# A nanobody against a YqcC-like domain

The target is a YqcC-like domain-containing protein from Paraglaciecola.

Target sequence: MIMTRSHKEVEILILKLEQSLREAMLWSSFAPSVEALQSKLPFALDTMLFEQWLQFVFIPKMTEIVNTQGILPQNMHLLPMAEQCFGAADNQSAHMQVIKQIDLIFAIS

Starting nanobody, numbered sequentially rather than by an antibody scheme: QVQLQESGGGLVQPGGSLRLSCAASGSVSSIALMGWYRQDPGKGRELVALIDILGRTDYAGSVKGRFTISRDNAKNTVYLEMSSLKPEDTAVYYCNAITPLNAFESDEFWGQGTQVTVSS

Co-folded model of the target and the binder:
Amino acid sequence: MIMTRSHKEVEILILKLEQSLREAMLWSSFAPSVEALQSKLPFALDTMLFEQWLQFVFIPKMTEIVNTQGILPQNMHLLPMAEQCFGAADNQSAHMQVIKQIDLIFAIS
Amino acid sequence: QVQLQESGGGLVQPGGSLRLSCAASGSVSSIALMGWYRQDPGKGRELVALIDILGRTDYAGSVKGRFTISRDNAKNTVYLEMSSLKPEDTAVYYCNAITPLNAFESDEFWGQGTQVTVSS
């Protein structure tokens, strides 16, 4: 399968990401505070867990870009943060595989 | 804009120890994550260890308990203390750094690699 970057393919991957996080019991019922969402650190790592950043920052922003046909980001490197936060030895889980696929489609120039 | 310089590789007997260093230079003000990867000939690069800006660490299962990653943020340098080395640890070890550009995008930088050889 050729991994390419299009708004439709990104949409499919964000839906898979949400489902995989839910199946892994990593989807939260409680949103972070407004202040937490305005963190200046990478991945908001000072105010929230990485899975919360995925749920409340990454997925909503990517959904907005898809819905508006906006300019997609480049140079995404989510997998190292996922390995740090979820454990490097657990790279076969569904959510880790989806994160890897996201990085792959954003690596194609 | 970031350059990574590894050092500390070499030849060691099984059960021996080595310490790898990776010094970052250039536009280093906000490196979020650094790590060590290794590569055998004919294979892809394998994650060995990670350390983030808050000092949290993680390790590949094959090295957990034998390797320790640490960092000196003031020097933008990370270290990999390797002990109880085995022949299967033989590889080129690469330093990696992730530097955020904005909320979603980041740059990735690699060092040139340093050879570690464990042979009886």
């Amino acid at each position: 399968m050729i991994m390419t970057r299009s708004h439709k393919e990104v949409e499919i991957l964000i839906l898979k990401l949400e489902q995989s996080l839910r199946e892994a019991m990593l989807w939260s019922s409680f949103a972070p505070s407004v202040e937490a969402l305005q963190s200046k650190l990478p991945f908001a790592l000072d105010t929230m867990l990485f899975e919360q950043w995925l749920q409340f920052v990454f997925i909503p922003k990517m959904t907005e870009i898809v819905n508006t046909q906006g300019i997609l980001p480049q140079n995404m490197h989510l997998l190292p943060m996922a390995e740090q936060c979820f454990g490097a030895a657990d790279n076969q889980s569904a959510h880790m595989q989806v994160i890897k696929q996201i990085d792959l489609i954003f690596a194609i120039s | 804009q970031v350059q990574l310089q590894e050092s500390g590789g070499g030849l060691v007997q099984p059960g021996g120890s080595l310490r790898l260093s990776c010094a970052a230079s250039g536009s280093v003000s906000s490196i979020a994550l650094m790590g060590w990867y290794r590569q055998d000939p004919g294979k892809g690069r394998e994650l060995v260890a990670l350390i983030d800006i808050l000092g949290r660490t993680d390790y590949a299962g094959s090295v957990k308990g034998r390797f320790t990653i640490s960092r000196d943020n003031a020097k933008n340098t990370v270290y990999l203390e390797m002990s109880s080395l085995k022949p299967e640890d033989t590889a080129v070890y690469y330093c990696n750094a992730i530097t955020p550009l904005n909320a979603f995008e980041s740059d990735e930088f690699w060092g040139q690699g340093t050879q570690v050889t464990v042979s009886s």

The structures and binding effects described here may be plausible, but all are computed and none is measured.

## CDR2 and the CDR3 edge

With L50F+I53V, the nanobody is predicted to grip the target worse than the starting design, which is the running best. Both swaps are in CDR2, where L50 lies against the target's E83 and Q84, and I53 against the target's L45. The variant has no reliable pose, so its new contacts are unknown. Phenylalanine may crowd the helix carrying Q84, or the shorter valine may lose touch with L45, but the paired swaps cannot be judged separately.

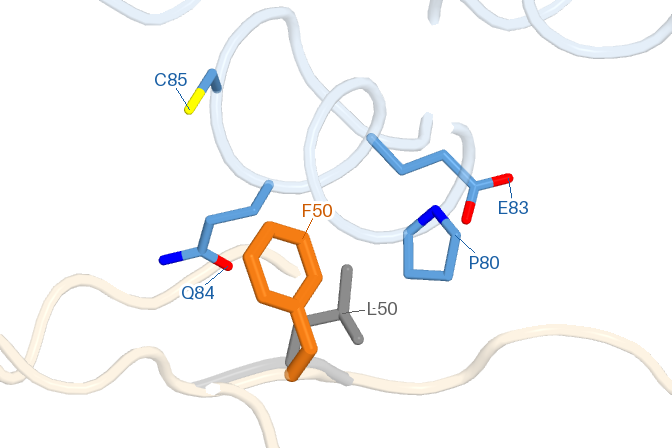
L50F laid onto the earlier design's pose, with the old side chain in gray, the new one in orange and target residues P80, E83, Q84 and C85 in blue. Only one of the repeated predictions is pictured each time, with dashes for its possible hydrogen bonds; the text follows the consensus of the predictions, so the two can differ.

E105F is predicted to be unfavorable for binding. In CDR3, E105 rests against the target's P73 and Q74 and hydrogen-bonds to the Q74 backbone. Phenylalanine offers plenty of surface but cannot make that bond, which may be why the variant finds no dependable placement.

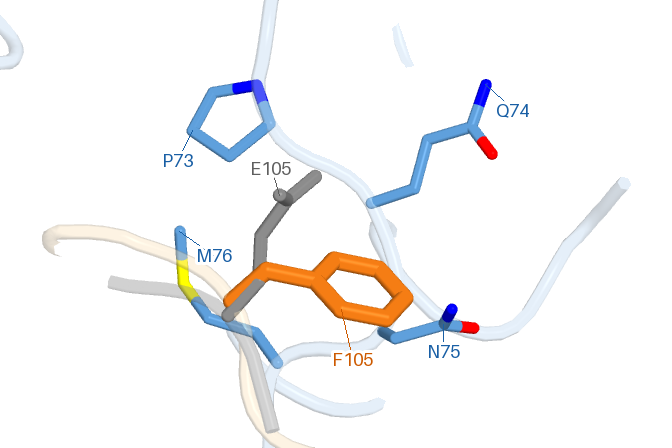
E105F laid onto the earlier design's pose, beside target residues P73, Q74, N75 and M76.

For the R56K+T57G variant, we'd expect binding on par with the running best's. CDR2's R56 hydrogen-bonds to the target's Q84 through its backbone, and lysine keeps that bond, as a different side chain often can. T57 only grazes Q84, and glycine makes no lasting contact. The binder's I53 also loses touch with the target's L45, at no apparent net cost. Neither swap is kept.

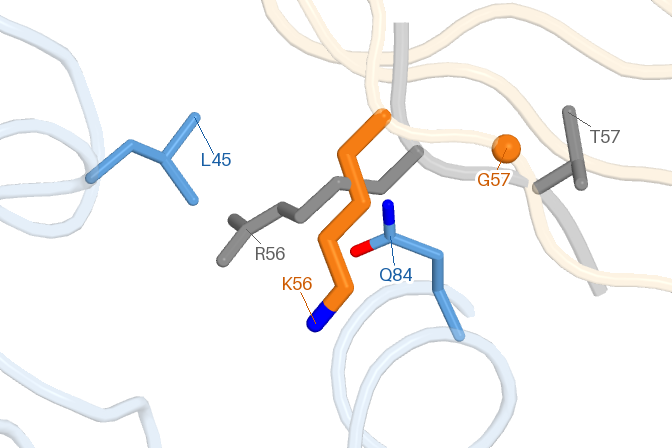
R56K+T57G, shown with target residues L45 and Q84.

E105S, compared with the running best, is predicted to reduce affinity, and no trustworthy pose emerges. Serine can hydrogen-bond, but it is uncharged and much shorter than glutamate. It probably cannot reach the target's Q74 backbone or cover P73, so polarity alone seems insufficient here.

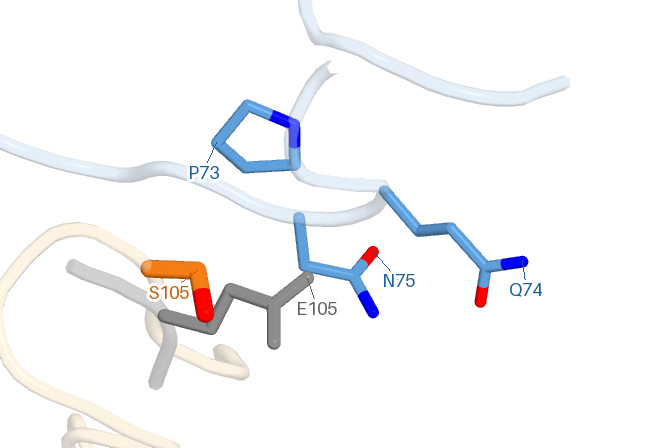
E105S, shown with target residues P73, Q74 and N75.

## Around the target's H77

With E108S, predicted binding stays put. E108, late in CDR3, leans on the target's H77, and serine maintains the contact. This suggests that neither glutamate's charge nor its length is essential at this position. The running best keeps E108.

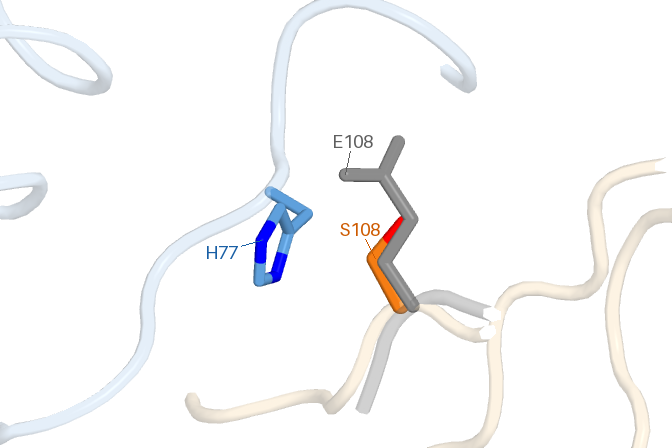
E108S, shown with target residue H77.

With I98N, the binder is expected to grip the target worse. I98, near the base of CDR3, sits against the rings of the target's H77 and P80. Asparagine is similar in size, but its amide needs hydrogen-bond partners that a proline ring cannot supply. The variant cannot be placed with confidence, plausibly because this spot needs a nonpolar side chain.

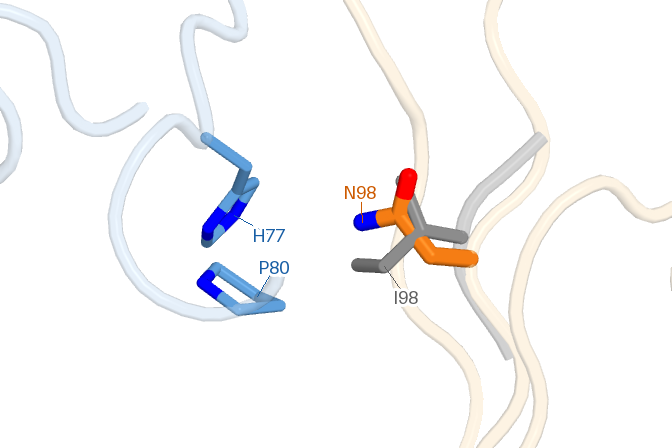
I98N, shown with target residues H77 and P80.

E108T comes out as unfavorable in the prediction. Where glutamate and serine both touch the target's H77, the threonine variant has no convincing pose. Threonine branches right next to the backbone and might fit the loop less well, but the contacts do not explain the difference.

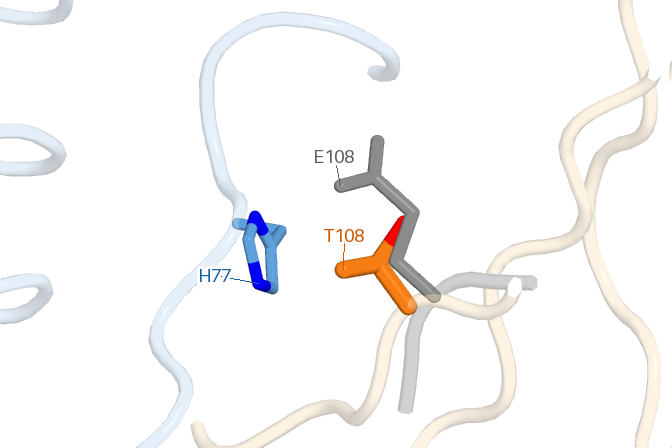
E108T, shown with target residue H77.

## The target's Q84 to A88 stretch

For the D58N variant, we'd expect binding to be stronger than the running best's. The binder's D58, in CDR2, touches the target's Q84, G87 and A88 and hydrogen-bonds to the A88 backbone. Asparagine keeps that bond and stays against Q84 and G87, though it no longer packs against A88.

The contacts change little, so any explanation is an inference. Asparagine has nearly the same shape as aspartate, sheds a negative charge not far from the target's E83, and can donate hydrogen bonds as well as accept them. D58N joins the running best.

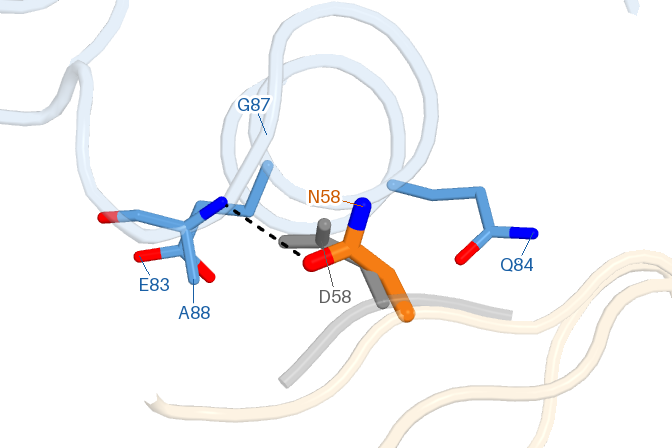
D58N, shown with target residues E83, Q84, G87 and A88.

## The CDR3 tip and the target's P73 to H77 loop

F104L, compared with the running best, is predicted to enhance affinity. F104 nestles among the target's F58, K61, M62 and P73, a largely hydrophobic site, and leucine touches the same residues.

The differences appear around it. The binder's L101 now meets the target's N75, A103 meets the target's K61, and E105 gains a hydrogen bond to the N75 backbone, while I98 loses contact with the target's H77. The smaller, more flexible leucine may let the whole loop settle closer. F104L is carried forward alongside D58N.

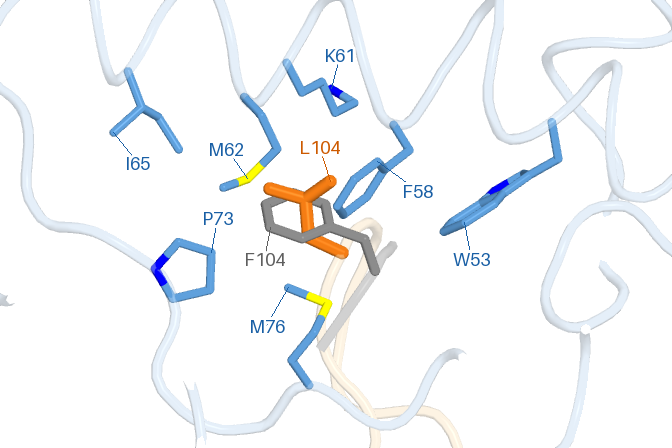
F104L, shown with target residues W53, F58, K61, M62, I65, P73 and M76.

With E105L, predicted binding goes down sharply. In the running best, E105 lies along the target's P73 and N75 and hydrogen-bonds to the backbone of Q74 and N75. Leucine retains only the P73 contact.

The neighbors shift too: the binder's L104 leaves the target's P73, and S106 loses its backbone hydrogen bond to the target's H77. A new bond from the binder's D107 to N75 does not make up for this. Phenylalanine, serine and leucine all fare worse than glutamate, which suggests that the position needs both reach and a hydrogen-bond acceptor.

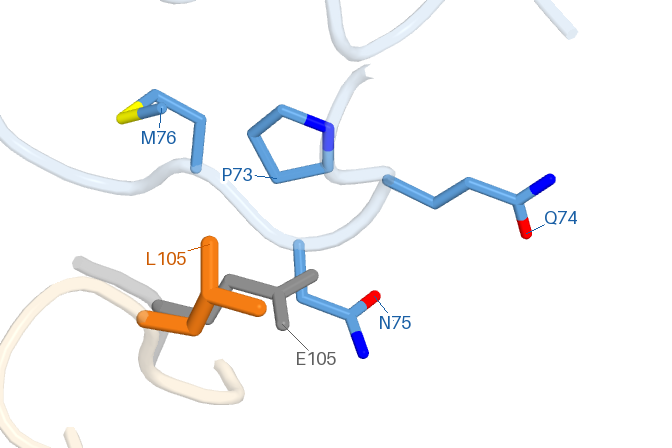
E105L, shown with target residues P73, Q74, N75 and M76.

With L104P, the modelled grip on the target is worse. Proline still touches the target's F58, M62 and P73, and trades K61 for M76. However, the contacts that L101 and E105 gained with the target's N75 disappear, as does the S106 backbone bond to the target's H77. Proline restricts the backbone, so it probably occupies the site at the price of bending the loop out of its preferred shape.

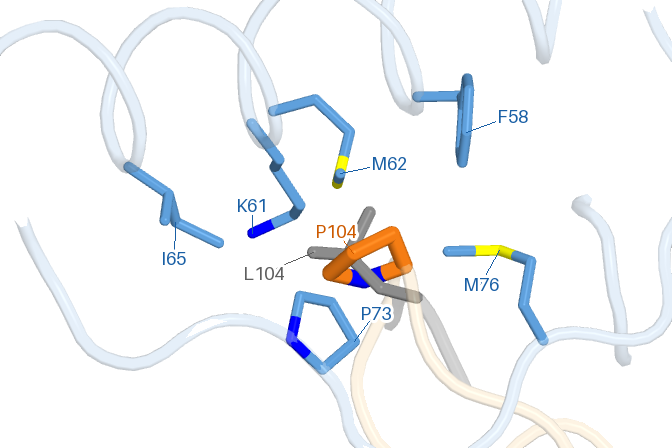
L104P, shown with target residues F58, K61, M62, I65, P73 and M76.

I53D+S106G is predicted to be strongly unfavorable, and yields no reliable pose. By now the binder's I53 only brushes the target's L45. S106, in CDR3, pairs backbone to backbone with the target's N75 and makes a backbone hydrogen bond to H77. Glycine could form those bonds but may leave the loop too flexible, while aspartate puts a charge near a hydrophobic leucine. Either swap, or both, could be responsible.

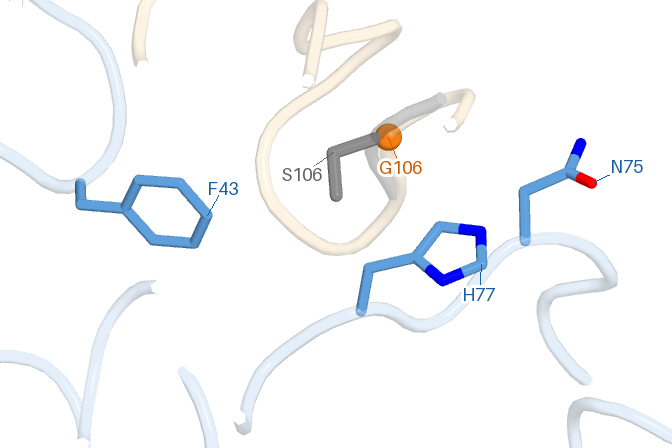
S106G, shown with target residues F43, N75 and H77.

## The target's P80 to Q84 helix

For the L33V variant, we'd expect binding to be far weaker than the running best's. L33, in CDR1, spans the target's P80, M81 and Q84, whereas valine reaches only M81. The binder's S106 also loses its backbone bond to the target's H77. Both side chains are hydrophobic, so the likely issue is shape: valine is a carbon shorter and branches too early to cover this face of the helix.

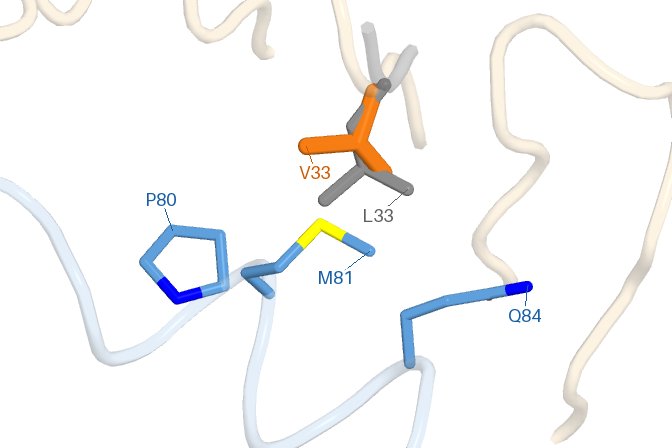
L33V, shown with target residues P80, M81 and Q84.

L50F+E108S, compared with the running best, is predicted to reduce affinity greatly. Serine at 108 still touches the target's H77. At 50, leucine's contact with the target's E83 and Q84 gives way to a ring lying against P80 and Q84.

E108S alone was neutral on the starting design, and both variants containing L50F fare worse, so the bulky ring is the likelier cause. That remains an inference, because L50F is never tested alone.

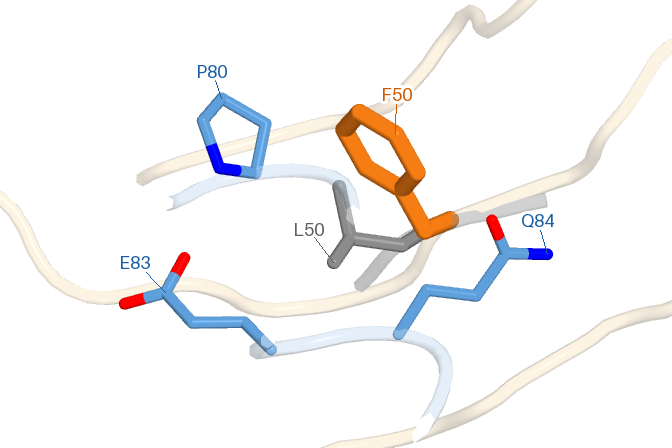
L50F, shown with target residues P80, E83 and Q84.

## The rim of the interface

With A103I+D107E, predicted binding goes up. Both swaps are in CDR3. A103 touches only the target's K61, and isoleucine extends that contact to V57 on the same helix. D107 skims the target's N75 and H77, while glutamate skims just H77.

Extra hydrophobic contact with V57 is an appealing explanation, but no variant separates it from the effect of D107E. Both swaps enter the running best.

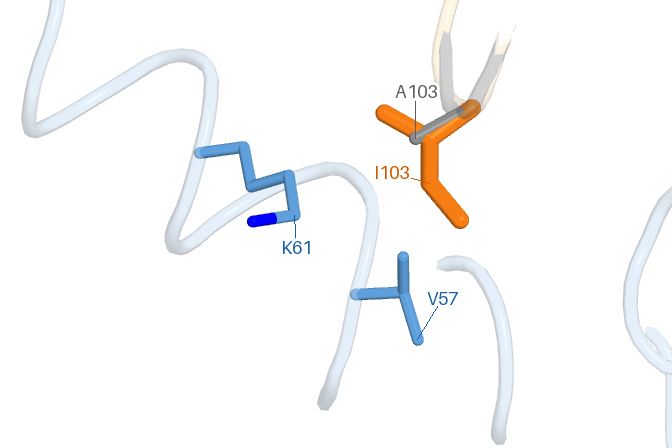
A103I, shown with target residues V57 and K61.

With L54F+L101N, the binder is predicted to grip the target worse. CDR2's L54 rests on the target's L45 and D46, and phenylalanine reaches L41 as well. The binder's I53, N58 and I98 also pick up contact with the target's L45, G87 and H77, respectively.

In CDR3, though, L101 lies against the target's N75, whereas asparagine makes no stable contact, and E105 loses its bond to the N75 backbone. The losses at N75 may outweigh the added packing, although neither swap is isolated. Both are dropped.

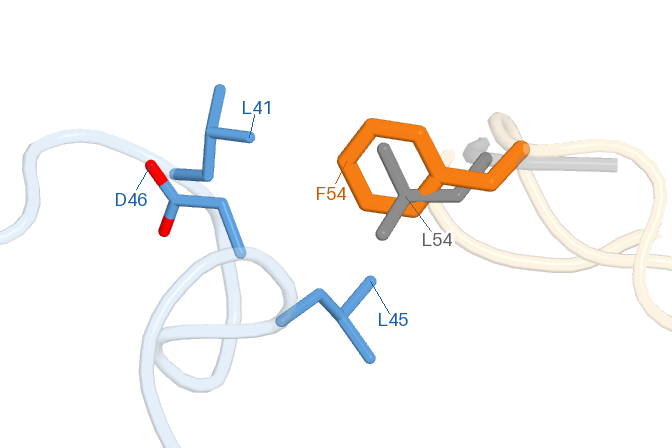
L54F, shown with target residues L41, L45 and D46.

## What this target wants

The best design overall carries D58N+A103I+F104L+D107E. It is predicted to bind far better than the starting nanobody, with a confidently modelled interface.

Final sequence: QVQLQESGGGLVQPGGSLRLSCAASGSVSSIALMGWYRQDPGKGRELVALIDILGRTNYAGSVKGRFTISRDNAKNTVYLEMSSLKPEDTAVYYCNAITPLNILESEEFWGQGTQVTVSS

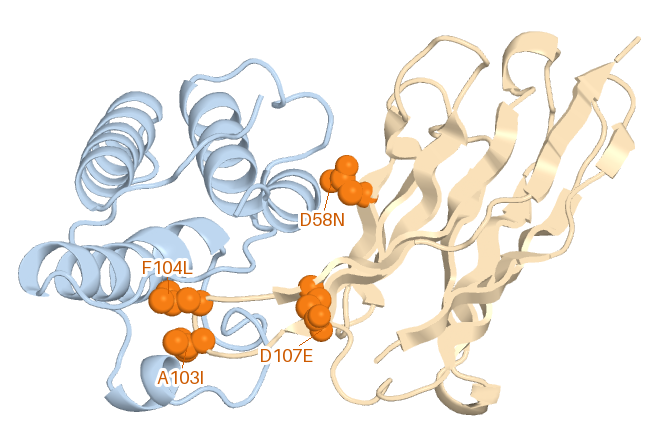
The whole final complex, with the target in pale blue, the binder in pale orange and the side chains that differ from the start as orange spheres.

Along the target's P73 to H77 loop, the predictions favor a precise set of hydrogen bonds from CDR3. Keep glutamate at 105 for the target's Q74 and N75 backbone, and preserve the backbone bonds from S106 to N75 and H77. L101 adds packing against N75. Position 108 tolerates glutamate or serine, but apparently not threonine.

At the target's F58, K61, M62 and P73 site, they favor leucine at 104 over phenylalanine or proline. Next to it, I103 covers the target's V57, though its predicted benefit is seen only together with E107.

On the target's P80 to Q84 helix, they favor aliphatic side chains of the right size: L33, I98 and probably L50, with framework L47 against the target's E83. The binder's D52, R56 and N58 hydrogen-bond to Q84, and at 58 the neutral amide, which also bonds to the target's A88 backbone, is preferred to the acid. At the edge, the binder's A32 and P100 cover the target's P42, and L54 covers L45 and D46.

The predictions argue against shortening L33, making 98 polar, replacing E105, putting proline at 104 and, less certainly, enlarging L50. Extra packing appears worthwhile only when CDR3 keeps its hydrogen bonds to the target's loop.